# Reading the interface of a nanobody against FliT

The target was the flagellar protein FliT from Pseudomonadota.

Target sequence: MEQWTQDEAIAFECARECITDLMGIQSGLLCEEENKPNPDQASIDKYKAELSRLVRERTALTVTNQTEIARVRSEYGAMVRAWRASHKAMVQ

Starting nanobody sequence: QLQLVESGGGLVQAGGSLRLSCTASGFALIMGWFRQGPGKEREFVASIISDGSFINYADSVKGRFTISRDNAKNTLYLQMNSLKSEDTAVYYCAATNRLLLYLLRSDDGYDYWGKGTRVTVSS

Co-folded model of the target and the binder:
């Protein structure tokens, strides 16, 4: 008998995708800063630290911790959606 | 350059309520409130993401303060209820368009700052 339902496995994968999406956002910001004529090293360090934290969080996530999965989906999903909705305006 | 202007500070009796506003000159992904009491370091109060779906509060204000924003007016609000003398501080509006989750409760996570509005809670 499977210990976890298909819904719980899908929720786990969705949470990992939210973290992966945030990592993509941070990688883009890091690349953008690194390509400036006068890159700000403090900003670069902050983006790298956030990327490292996100990698660790994604690695630590387990299908057994459905409370943490729900938190990640809710909070990180909201951040990804808000970023995407506003990204065009900030770039211009 | 994003500009932030706070208003709504003043003198209020303990147990009272006060609403702070902060008008931004443009869009900000994350906006928040910090405060600095007499002789203390500046501390995090609350933050909110642009669509209102993610909100953070310091433990000391949770249940008493409500953060909100009106994106059509680029305005951030802080409704402060059940005020205590320890809420006496200069309140600062802060904003960022960077998404640095590990710094959302830290000064270092915010790029733009207002001049502050003073709140005094009398006994």
């Amino acid at each position: 008998m499977e210990q976890w339902t298909q819904d719980e496995a899908i929720a786990f994968e969705c949470a990992r995708e939210c973290i992966t999406d945030l990592m993509g956002i941070q990688s883009g910001l890091l690349c953008e800063e690194e390509n400036k004529p006068n890159p700000d090293q403090a900003s670069i360090d902050k983006y790298k630290a956030e990327l490292s934290r996100l990698v660790r969080e994604r690695t630590a996530l387990t299908v057994t911790n459905q409370t943490e999965i729900a938190r990640v989906r809710s909070e990180y999903g909201a951040m990804v959606r808000a970023w995407r909705a506003s990204h065009k305006a900030m770039v211009q | 350059q994003l500009q932030l202007v706070e208003s709504g500070g003043g003198l209020v009796q303990a147990g009272g309520s006060l609403r702070l506003s902060c008008t931004a000159s443009g869009f900000a992904l994350i906006m928040g409130w910090f405060r600095q009491g007499p002789g203390k370091e500046r501390e995090f109060v609350a933050s909110i993401i642009s669509d209102g779906s993610f909100i953070n509060y310091a433990d000391s204000v949770k249940g008493r303060f409500t953060i909100s924003r009106d994106n059509a007016k680029n305005t951030l609000y802080l409704q402060m209820n059940s005020l205590k003398s320890e809420d006496t501080a200069v309140y600062y509006c802060a904003a960022t368009n960077r998404l640095l989750l590990y710094l959302l409760r830290s000064d270092d996570g915010y790029d733009y700052w207002g001049k502050g509005t003073r709140v005094t809670v009398s006994s």

However plausible they seem, all structures and binding effects described here were computed, not measured.

## 1. p.Phe27Gly and p.Leu103Val

The candidate carrying p.Phe27Gly and p.Leu103Val was predicted to bind far worse than the starting nanobody, which remained the baseline. Binder Phe27 had rested against target Ser86, and binder Leu103 against target Lys46. Both mutations removed nonpolar surface, but the candidate could not be placed reliably on FliT, so its contacts were unknown.

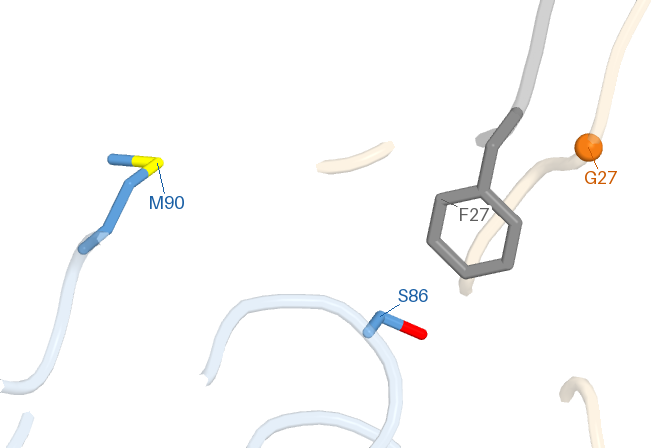
The p.Phe27Gly site, with the old side chain in gray, the new residue in orange, and target Ser86 and Met90 in blue. These views use one predicted model apiece and draw its polar contacts as dashes; the text follows the consensus of the predictions, so the two can differ.

## 2. p.Ser50Met, p.Phe54Met, p.Tyr102Leu and p.Leu103Pro

Grafting p.Ser50Met, p.Phe54Met, p.Tyr102Leu and p.Leu103Pro onto the baseline greatly loosened its predicted grip, and no credible complex emerged. Binder Tyr102 had made a backbone hydrogen bond to target Glu50. Proline restricts backbone shape and might have distorted that stretch from next door, although its effect was not isolated. The mutations were dropped.

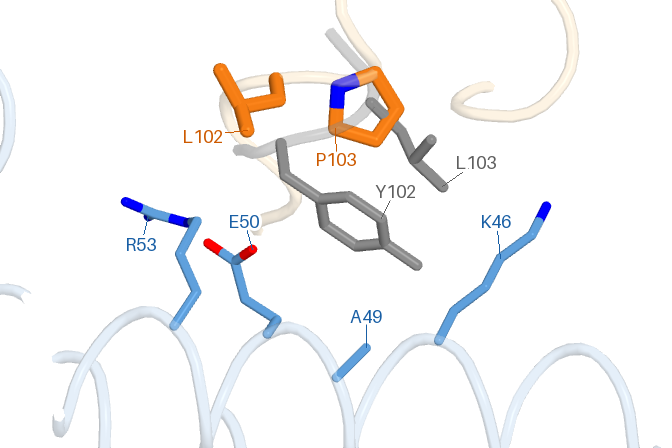
Mutations p.Tyr102Leu and p.Leu103Pro, with target Lys46, Ala49, Glu50 and Arg53.

## 3. p.Phe54Tyr and p.Leu99Tyr

The computed effect of p.Phe54Tyr with p.Leu99Tyr was a large reduction in binding, so the baseline stood. Binder Phe54 and Leu99 had both touched target Met79, and the Leu99 backbone had bonded to target Gln26. Larger, more polar tyrosines may have fitted poorly there, but no dependable structure was available to check.

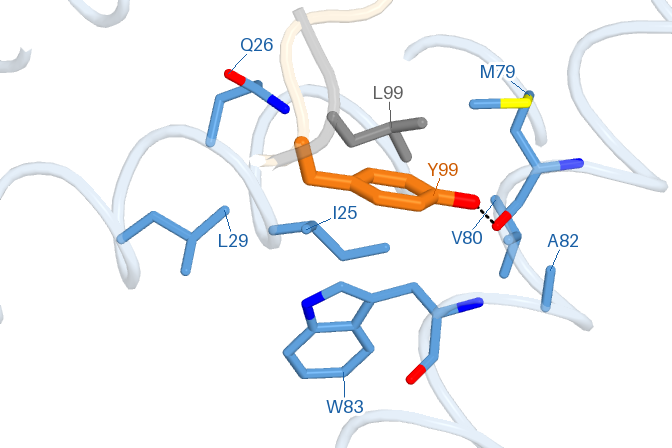
Mutation p.Leu99Tyr, with target Ile25, Gln26, Met79 and Trp83.

## 4. p.Leu100Trp

Set against the baseline, the p.Leu100Trp candidate was inferior in predicted binding and was not kept. Like the leucine, the tryptophan lay against target Lys46 and Tyr47, and it also reached Ser43. However, binder Arg98 lost its packing on target Tyr47. The bulky ring may have displaced this neighbour, at a cost not repaid by separating the arginine from the like charge of target Lys46.

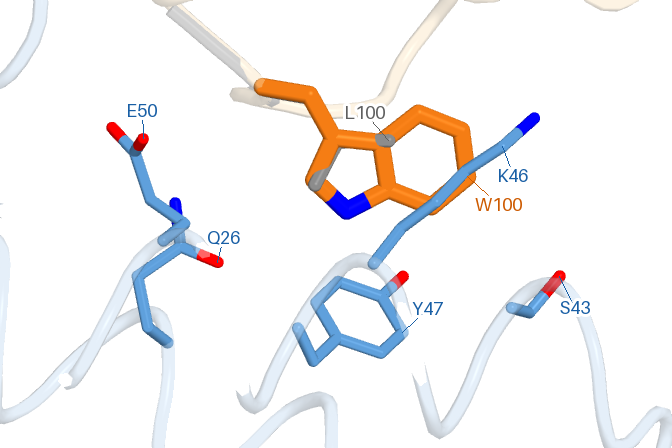
Mutation p.Leu100Trp, with target Ser43, Lys46 and Tyr47.

## 5. p.Ile49Asp and p.Phe54Leu

After p.Ile49Asp and p.Phe54Leu, the nanobody was expected to bind tighter, and it became the baseline. Binder Ile49 had packed against target Met79 and Ala82, whereas aspartate only grazed Glu75, Ala78 and Met79. Binder Leu54 preserved the phenylalanine's contacts with target Glu75 and Met79. Elsewhere, binder Arg98 gained a backbone hydrogen bond to target Gln26, while binder Leu99 lost target Met79. These mixed changes did not clearly explain the gain.

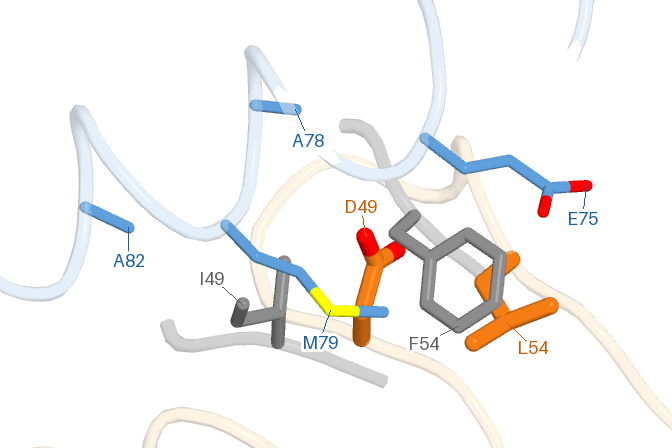
Mutations p.Phe54Leu and p.Ile49Asp, with target Glu75, Ala78, Met79 and Ala82.

## 6. p.Leu29Tyr, p.Arg98Lys, p.Leu99Val and p.Leu101Phe

Combining p.Leu29Tyr, p.Arg98Lys, p.Leu99Val and p.Leu101Phe gave far worse predicted binding than the baseline, which was retained. Binder Arg98, Leu99 and Leu101 had hydrogen-bonded to target Ser43, Gln26 and Glu50, respectively. Reshaping so much of this binding loop may have disturbed its fit, but the complex was too uncertain to interpret.

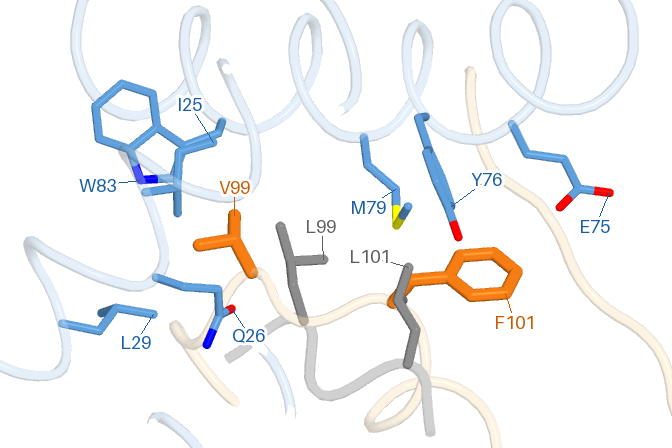
Mutations p.Leu101Phe and p.Leu99Val, with target Ile25, Tyr76, Met79 and Trp83.

## 7. p.Ser53Val and p.Tyr102Met

Introducing p.Ser53Val and p.Tyr102Met sharply weakened the modelled grip, and both were discarded. Binder Ser53 had only brushed target Ser74, Glu75 and Ala78, while binder Tyr102 had leaned on target Ala49 and Glu50. Each mutation removed a hydroxyl, but without a trustworthy placement the loss went unexplained.

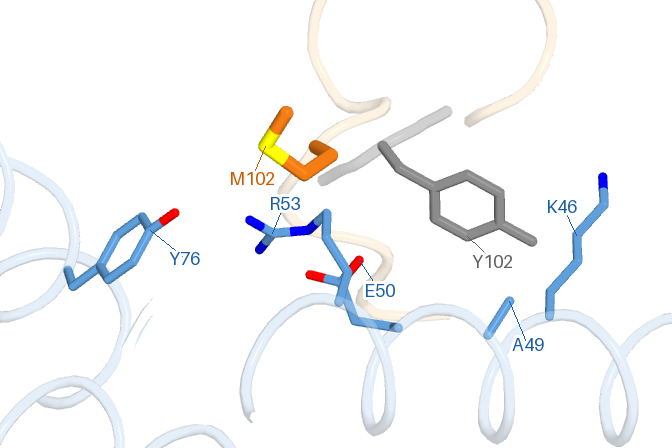
Mutation p.Tyr102Met, with target Ala49, Glu50 and Arg53.

## 8. p.Arg98Asn and p.Leu101Val

Judged against the baseline, p.Arg98Asn with p.Leu101Val greatly reduced predicted binding and left no well-defined complex. Binder Arg98 had reached target Ser43 and Tyr47, and binder Leu101 had touched target Tyr76 and Met79. Both side chains became shorter, but neither mutation could be blamed alone. The baseline stood.

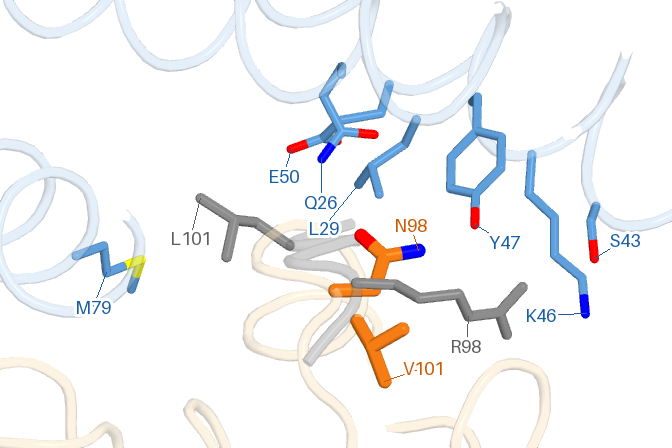
Mutations p.Arg98Asn and p.Leu101Val laid onto the baseline pose, with target Ser43, Tyr47, Glu50 and Met79.

## 9. p.Ser53Asp, p.Leu100Met, p.Tyr102Asn and p.Leu103Tyr

The candidate with p.Ser53Asp, p.Leu100Met, p.Tyr102Asn and p.Leu103Tyr was far inferior to the baseline in computed binding and was set aside. Binder Leu100, Tyr102 and Leu103 had together covered the target helix between Lys46 and Glu50. Their replacements could not be located with confidence, leaving the cause open.

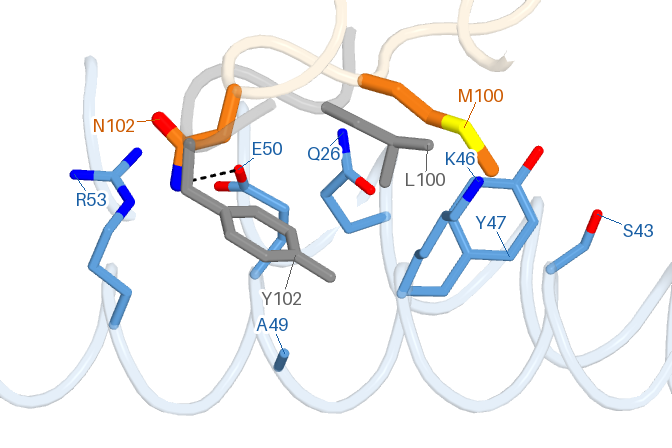
Mutations p.Leu100Met and p.Tyr102Asn, with target Lys46, Tyr47, Ala49 and Glu50.

## 10. p.Asp49Ile, p.Leu54Val, p.Leu100Trp and p.Leu101Val

After p.Asp49Ile, p.Leu54Val, p.Leu100Trp and p.Leu101Val, the nanobody was predicted to bind tighter, and all four entered the baseline. Binder Ile49 again packed against target Met79 and Ala82, while binder Val54 kept target Glu75 but lost Met79. Binder Trp100 added target Glu50 to the contacts with Lys46 and Tyr47. Binder Val101 exchanged target Met79 for Leu22 and Leu54, keeping Tyr76 and the backbone bond to Glu50.

Binder Tyr102 also shifted from target Ala49 to Arg53 and Leu54, and binder Arg98 lost target Gln26 and Tyr47, suggesting that the loop had settled differently. Tryptophan at binder position 100 had been unfavorable alone, so its value may have depended on its neighbours.

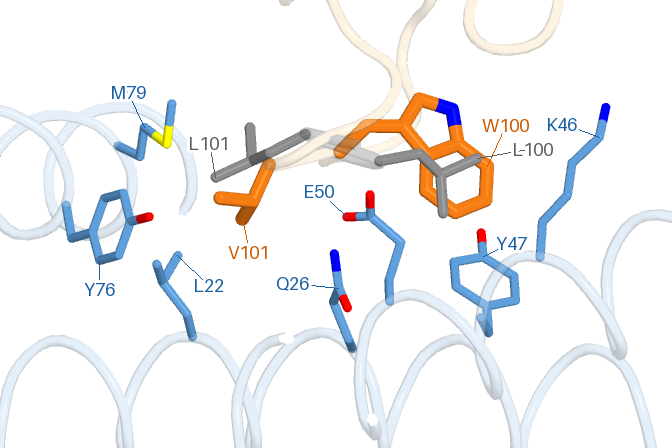
Mutations p.Leu101Val and p.Leu100Trp, with target Leu22, Lys46, Tyr47, Glu50 and Tyr76.

## 11. p.Asp51Tyr

With p.Asp51Tyr, predicted binding was far worse than for the new baseline, which stayed. Binder Asp51 had made only glancing contact with target Ala82, and the candidate had no reliable placement, so contacts did not explain the loss. Perhaps the ring lacked room, or the aspartate had supported its own loop.

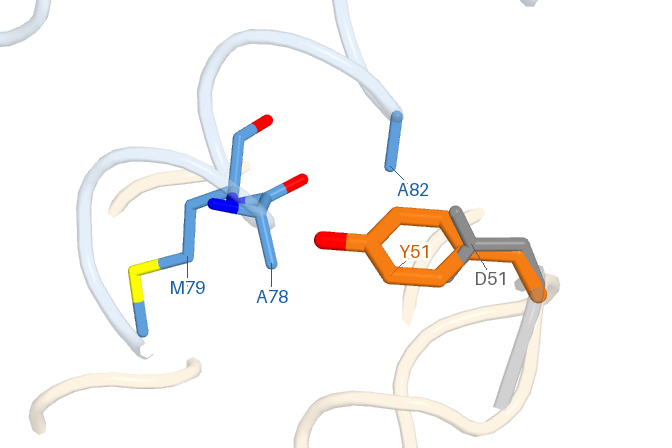
Mutation p.Asp51Tyr laid onto the baseline pose, with target Ala78, Met79 and Ala82.

## 12. p.Ser53Arg, p.Leu99Phe, p.Tyr102Gln and p.Leu103Phe

Adding p.Ser53Arg, p.Leu99Phe, p.Tyr102Gln and p.Leu103Phe to the baseline severely loosened its predicted hold, and none was kept. Binder Leu99 had nestled against target Ile25 and Trp83. A rigid aromatic ring may have crowded that spot, though the accompanying mutations and an unresolved complex made this only a guess.

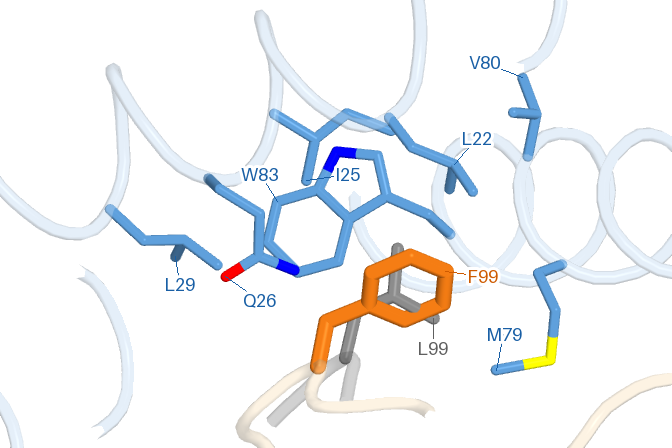
Mutation p.Leu99Phe, with target Leu22, Ile25, Gln26 and Trp83.

## 13. p.Leu29Tyr, p.Ser53Lys, p.Tyr102Lys and p.Leu103Phe

The joint effect of p.Leu29Tyr, p.Ser53Lys, p.Tyr102Lys and p.Leu103Phe was a steep fall in modelled binding, leaving the baseline unchanged. Binder Tyr102 and Leu103 had both bonded to target Glu50 through their backbones. Lysine might have seemed suited to nearby target Glu50 and Glu57, but positively charged Arg53 lay there too, and no convincing arrangement emerged.

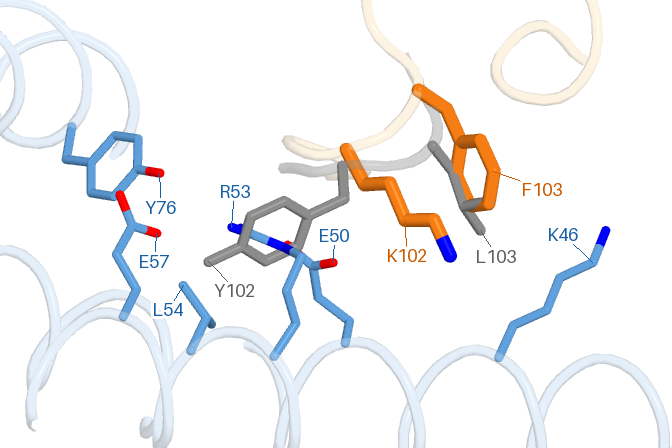
Mutations p.Tyr102Lys and p.Leu103Phe, with target Lys46, Glu50, Arg53 and Glu57.

## 14. p.Ile55Lys and p.Tyr102Arg

Compared with the baseline, the candidate with p.Ile55Lys and p.Tyr102Arg was far inferior in predicted binding and was dropped. Binder Ile55 had lacked any consistent target contact, whereas binder Tyr102 had lain along target Glu50, Arg53 and Leu54. Repulsion from target Arg53 was one possible cause, but the new contacts could not be established.

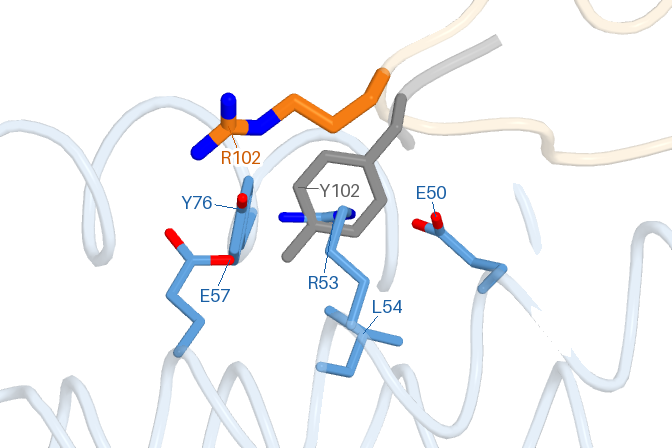
Mutation p.Tyr102Arg, with target Glu50, Arg53, Leu54 and Glu57.

## 15. p.Leu29His and p.Leu99Tyr

After p.Leu29His and p.Leu99Tyr, the nanobody was expected to bind much more loosely, so the baseline stood. Both binder leucines had touched target Trp83, with Leu29 also meeting target Ala82 and Leu99 meeting target Ile25. Polar rings plausibly suited this greasy patch poorly, although the modelled complex was too doubtful to confirm it.

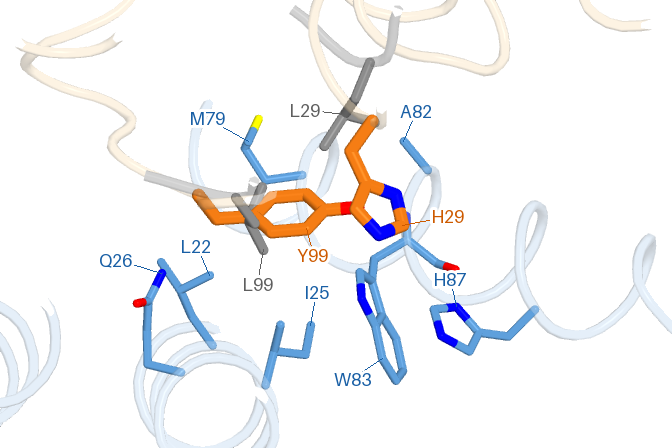
Mutations p.Leu99Tyr and p.Leu29His, with target Ile25, Ala82 and Trp83.

## 16. p.Trp100Leu and p.Tyr102Gly

Pairing p.Trp100Leu with p.Tyr102Gly gave predicted binding roughly equivalent to that of the baseline, which was retained. Binder Leu100 covered the same target residues as the tryptophan. Binder Gly102 lost the tyrosine's packing and its bonds to target Arg53 and Glu57, but kept the backbone bond to Glu50.

Elsewhere, binder Arg98 regained target Tyr47 and binder Leu99 traded target Ile25 for Met79, while binder Val101 lost target Leu54 and binder Leu103 lost its bond to target Glu50. The tyrosine ring was dispensable in this setting, so its removal alone was an unconvincing explanation for earlier losses.

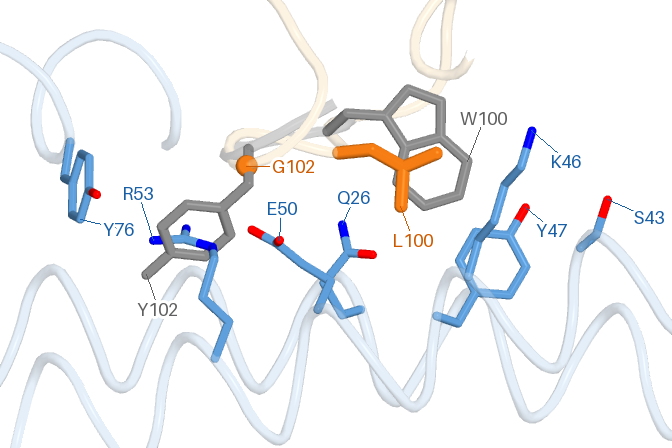
Mutations p.Trp100Leu and p.Tyr102Gly, with target Lys46, Tyr47, Glu50 and Arg53.

## 17. p.Val101Lys

Placing p.Val101Lys on the baseline greatly weakened its computed grip, and valine was kept. Binder Val101 had sat among target Leu22, Leu54 and Tyr76. Lysine yielded no credible complex, probably because burying a charge among those hydrophobic groups was costly, even with target Glu50 nearby.

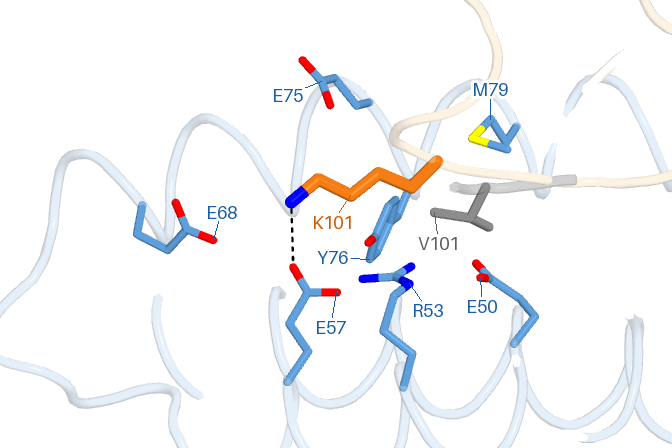
Mutation p.Val101Lys, with target Glu50, Glu57, Tyr76 and Met79.

## 18. p.Ile49Arg

The effect of p.Ile49Arg was a large reduction in predicted binding, with no settled placement, and the baseline held. Binder Ile49 had rested on target Met79 and Ala82. Because aspartate had been tolerated here in candidate 5, arginine's length or positive sign seemed a likelier problem than charge as such.

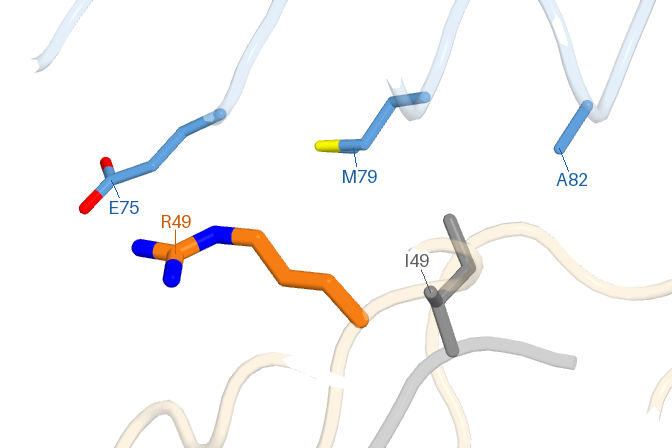
Mutation p.Ile49Arg, with target Glu75, Met79 and Ala82.

## 19. p.Leu29Phe

Set against the baseline, the p.Leu29Phe candidate was superior in predicted binding and replaced it. Binder Phe29 kept the leucine's partners, target Ala82 and Trp83, and its broad nonpolar ring probably fitted them more fully. Binder Leu99 gained packing on target Gln26, although binder Ile49 lost target Met79 and binder Tyr102 lost its bond to the backbone of target Arg53. The more polar tyrosine and histidine had appeared at binder position 29 only alongside other mutations, so they offered no clean comparison.

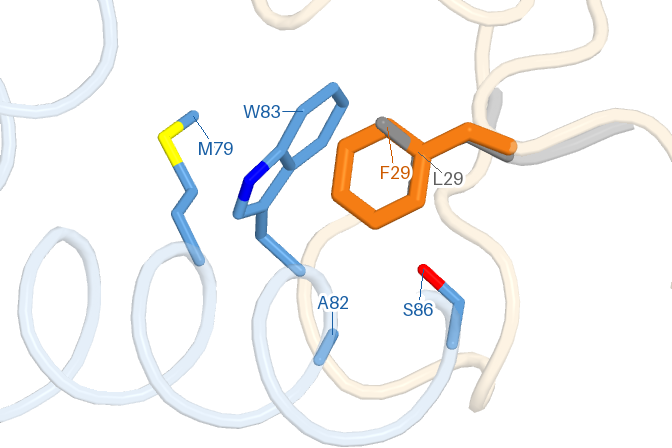
Mutation p.Leu29Phe, with target Met79, Ala82, Trp83 and Ser86.

## The resulting design and what FliT asked of a binder

Candidate 19 was the best overall, with a confidently modelled interface and far better predicted binding than the start. Its net mutations were p.Leu29Phe, p.Phe54Val, p.Leu100Trp and p.Leu101Val.

Final sequence: QLQLVESGGGLVQAGGSLRLSCTASGFAFIMGWFRQGPGKEREFVASIISDGSVINYADSVKGRFTISRDNAKNTLYLQMNSLKSEDTAVYYCAATNRLWVYLLRSDDGYDYWGKGTRVTVSS

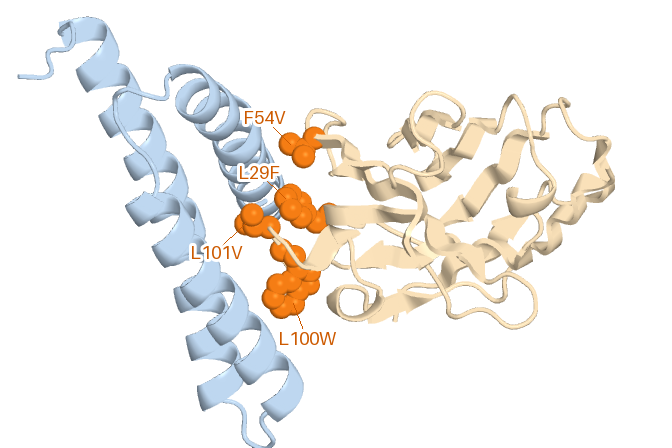
The whole final complex, with FliT in pale blue, the nanobody in pale orange, and side chains that differ from the start as orange spheres.

The predictions favored hydrophobic packing against FliT's helices, supported by backbone hydrogen bonds. Binder residues 98 to 103 carried much of the interface. Arg98 bonded to target Ser43. Aliphatic Leu99 lay against target Leu22, Ile25 and Trp83, with its backbone bonded to Gln26, while compact, nonpolar Val101 met target Leu22, Leu54 and Tyr76. The backbones of binder residues 101 to 103 held target Glu50. At binder positions 100 and 102, tryptophan with tyrosine and leucine with glycine served about equally.

Outside that loop, the predictions favored phenylalanine at binder position 29, the only improvement traced to a single mutation. Modest aliphatic side chains suited binder positions 49 and 54, near target Ala82 and Glu75, although position 49 also accepted aspartate. Binder Phe27 remained against target Ser86, and the backbone of binder Asp108 stayed bonded to target Lys46.

The clearest things to avoid in the binder were lysine at 101, arginine at 49 and tyrosine at 51, each predicted to be very damaging alone. Replacing binder Arg98, Leu99 or Leu103 also always accompanied large predicted losses, but only in combination with other mutations, so the case for preserving them was suggestive.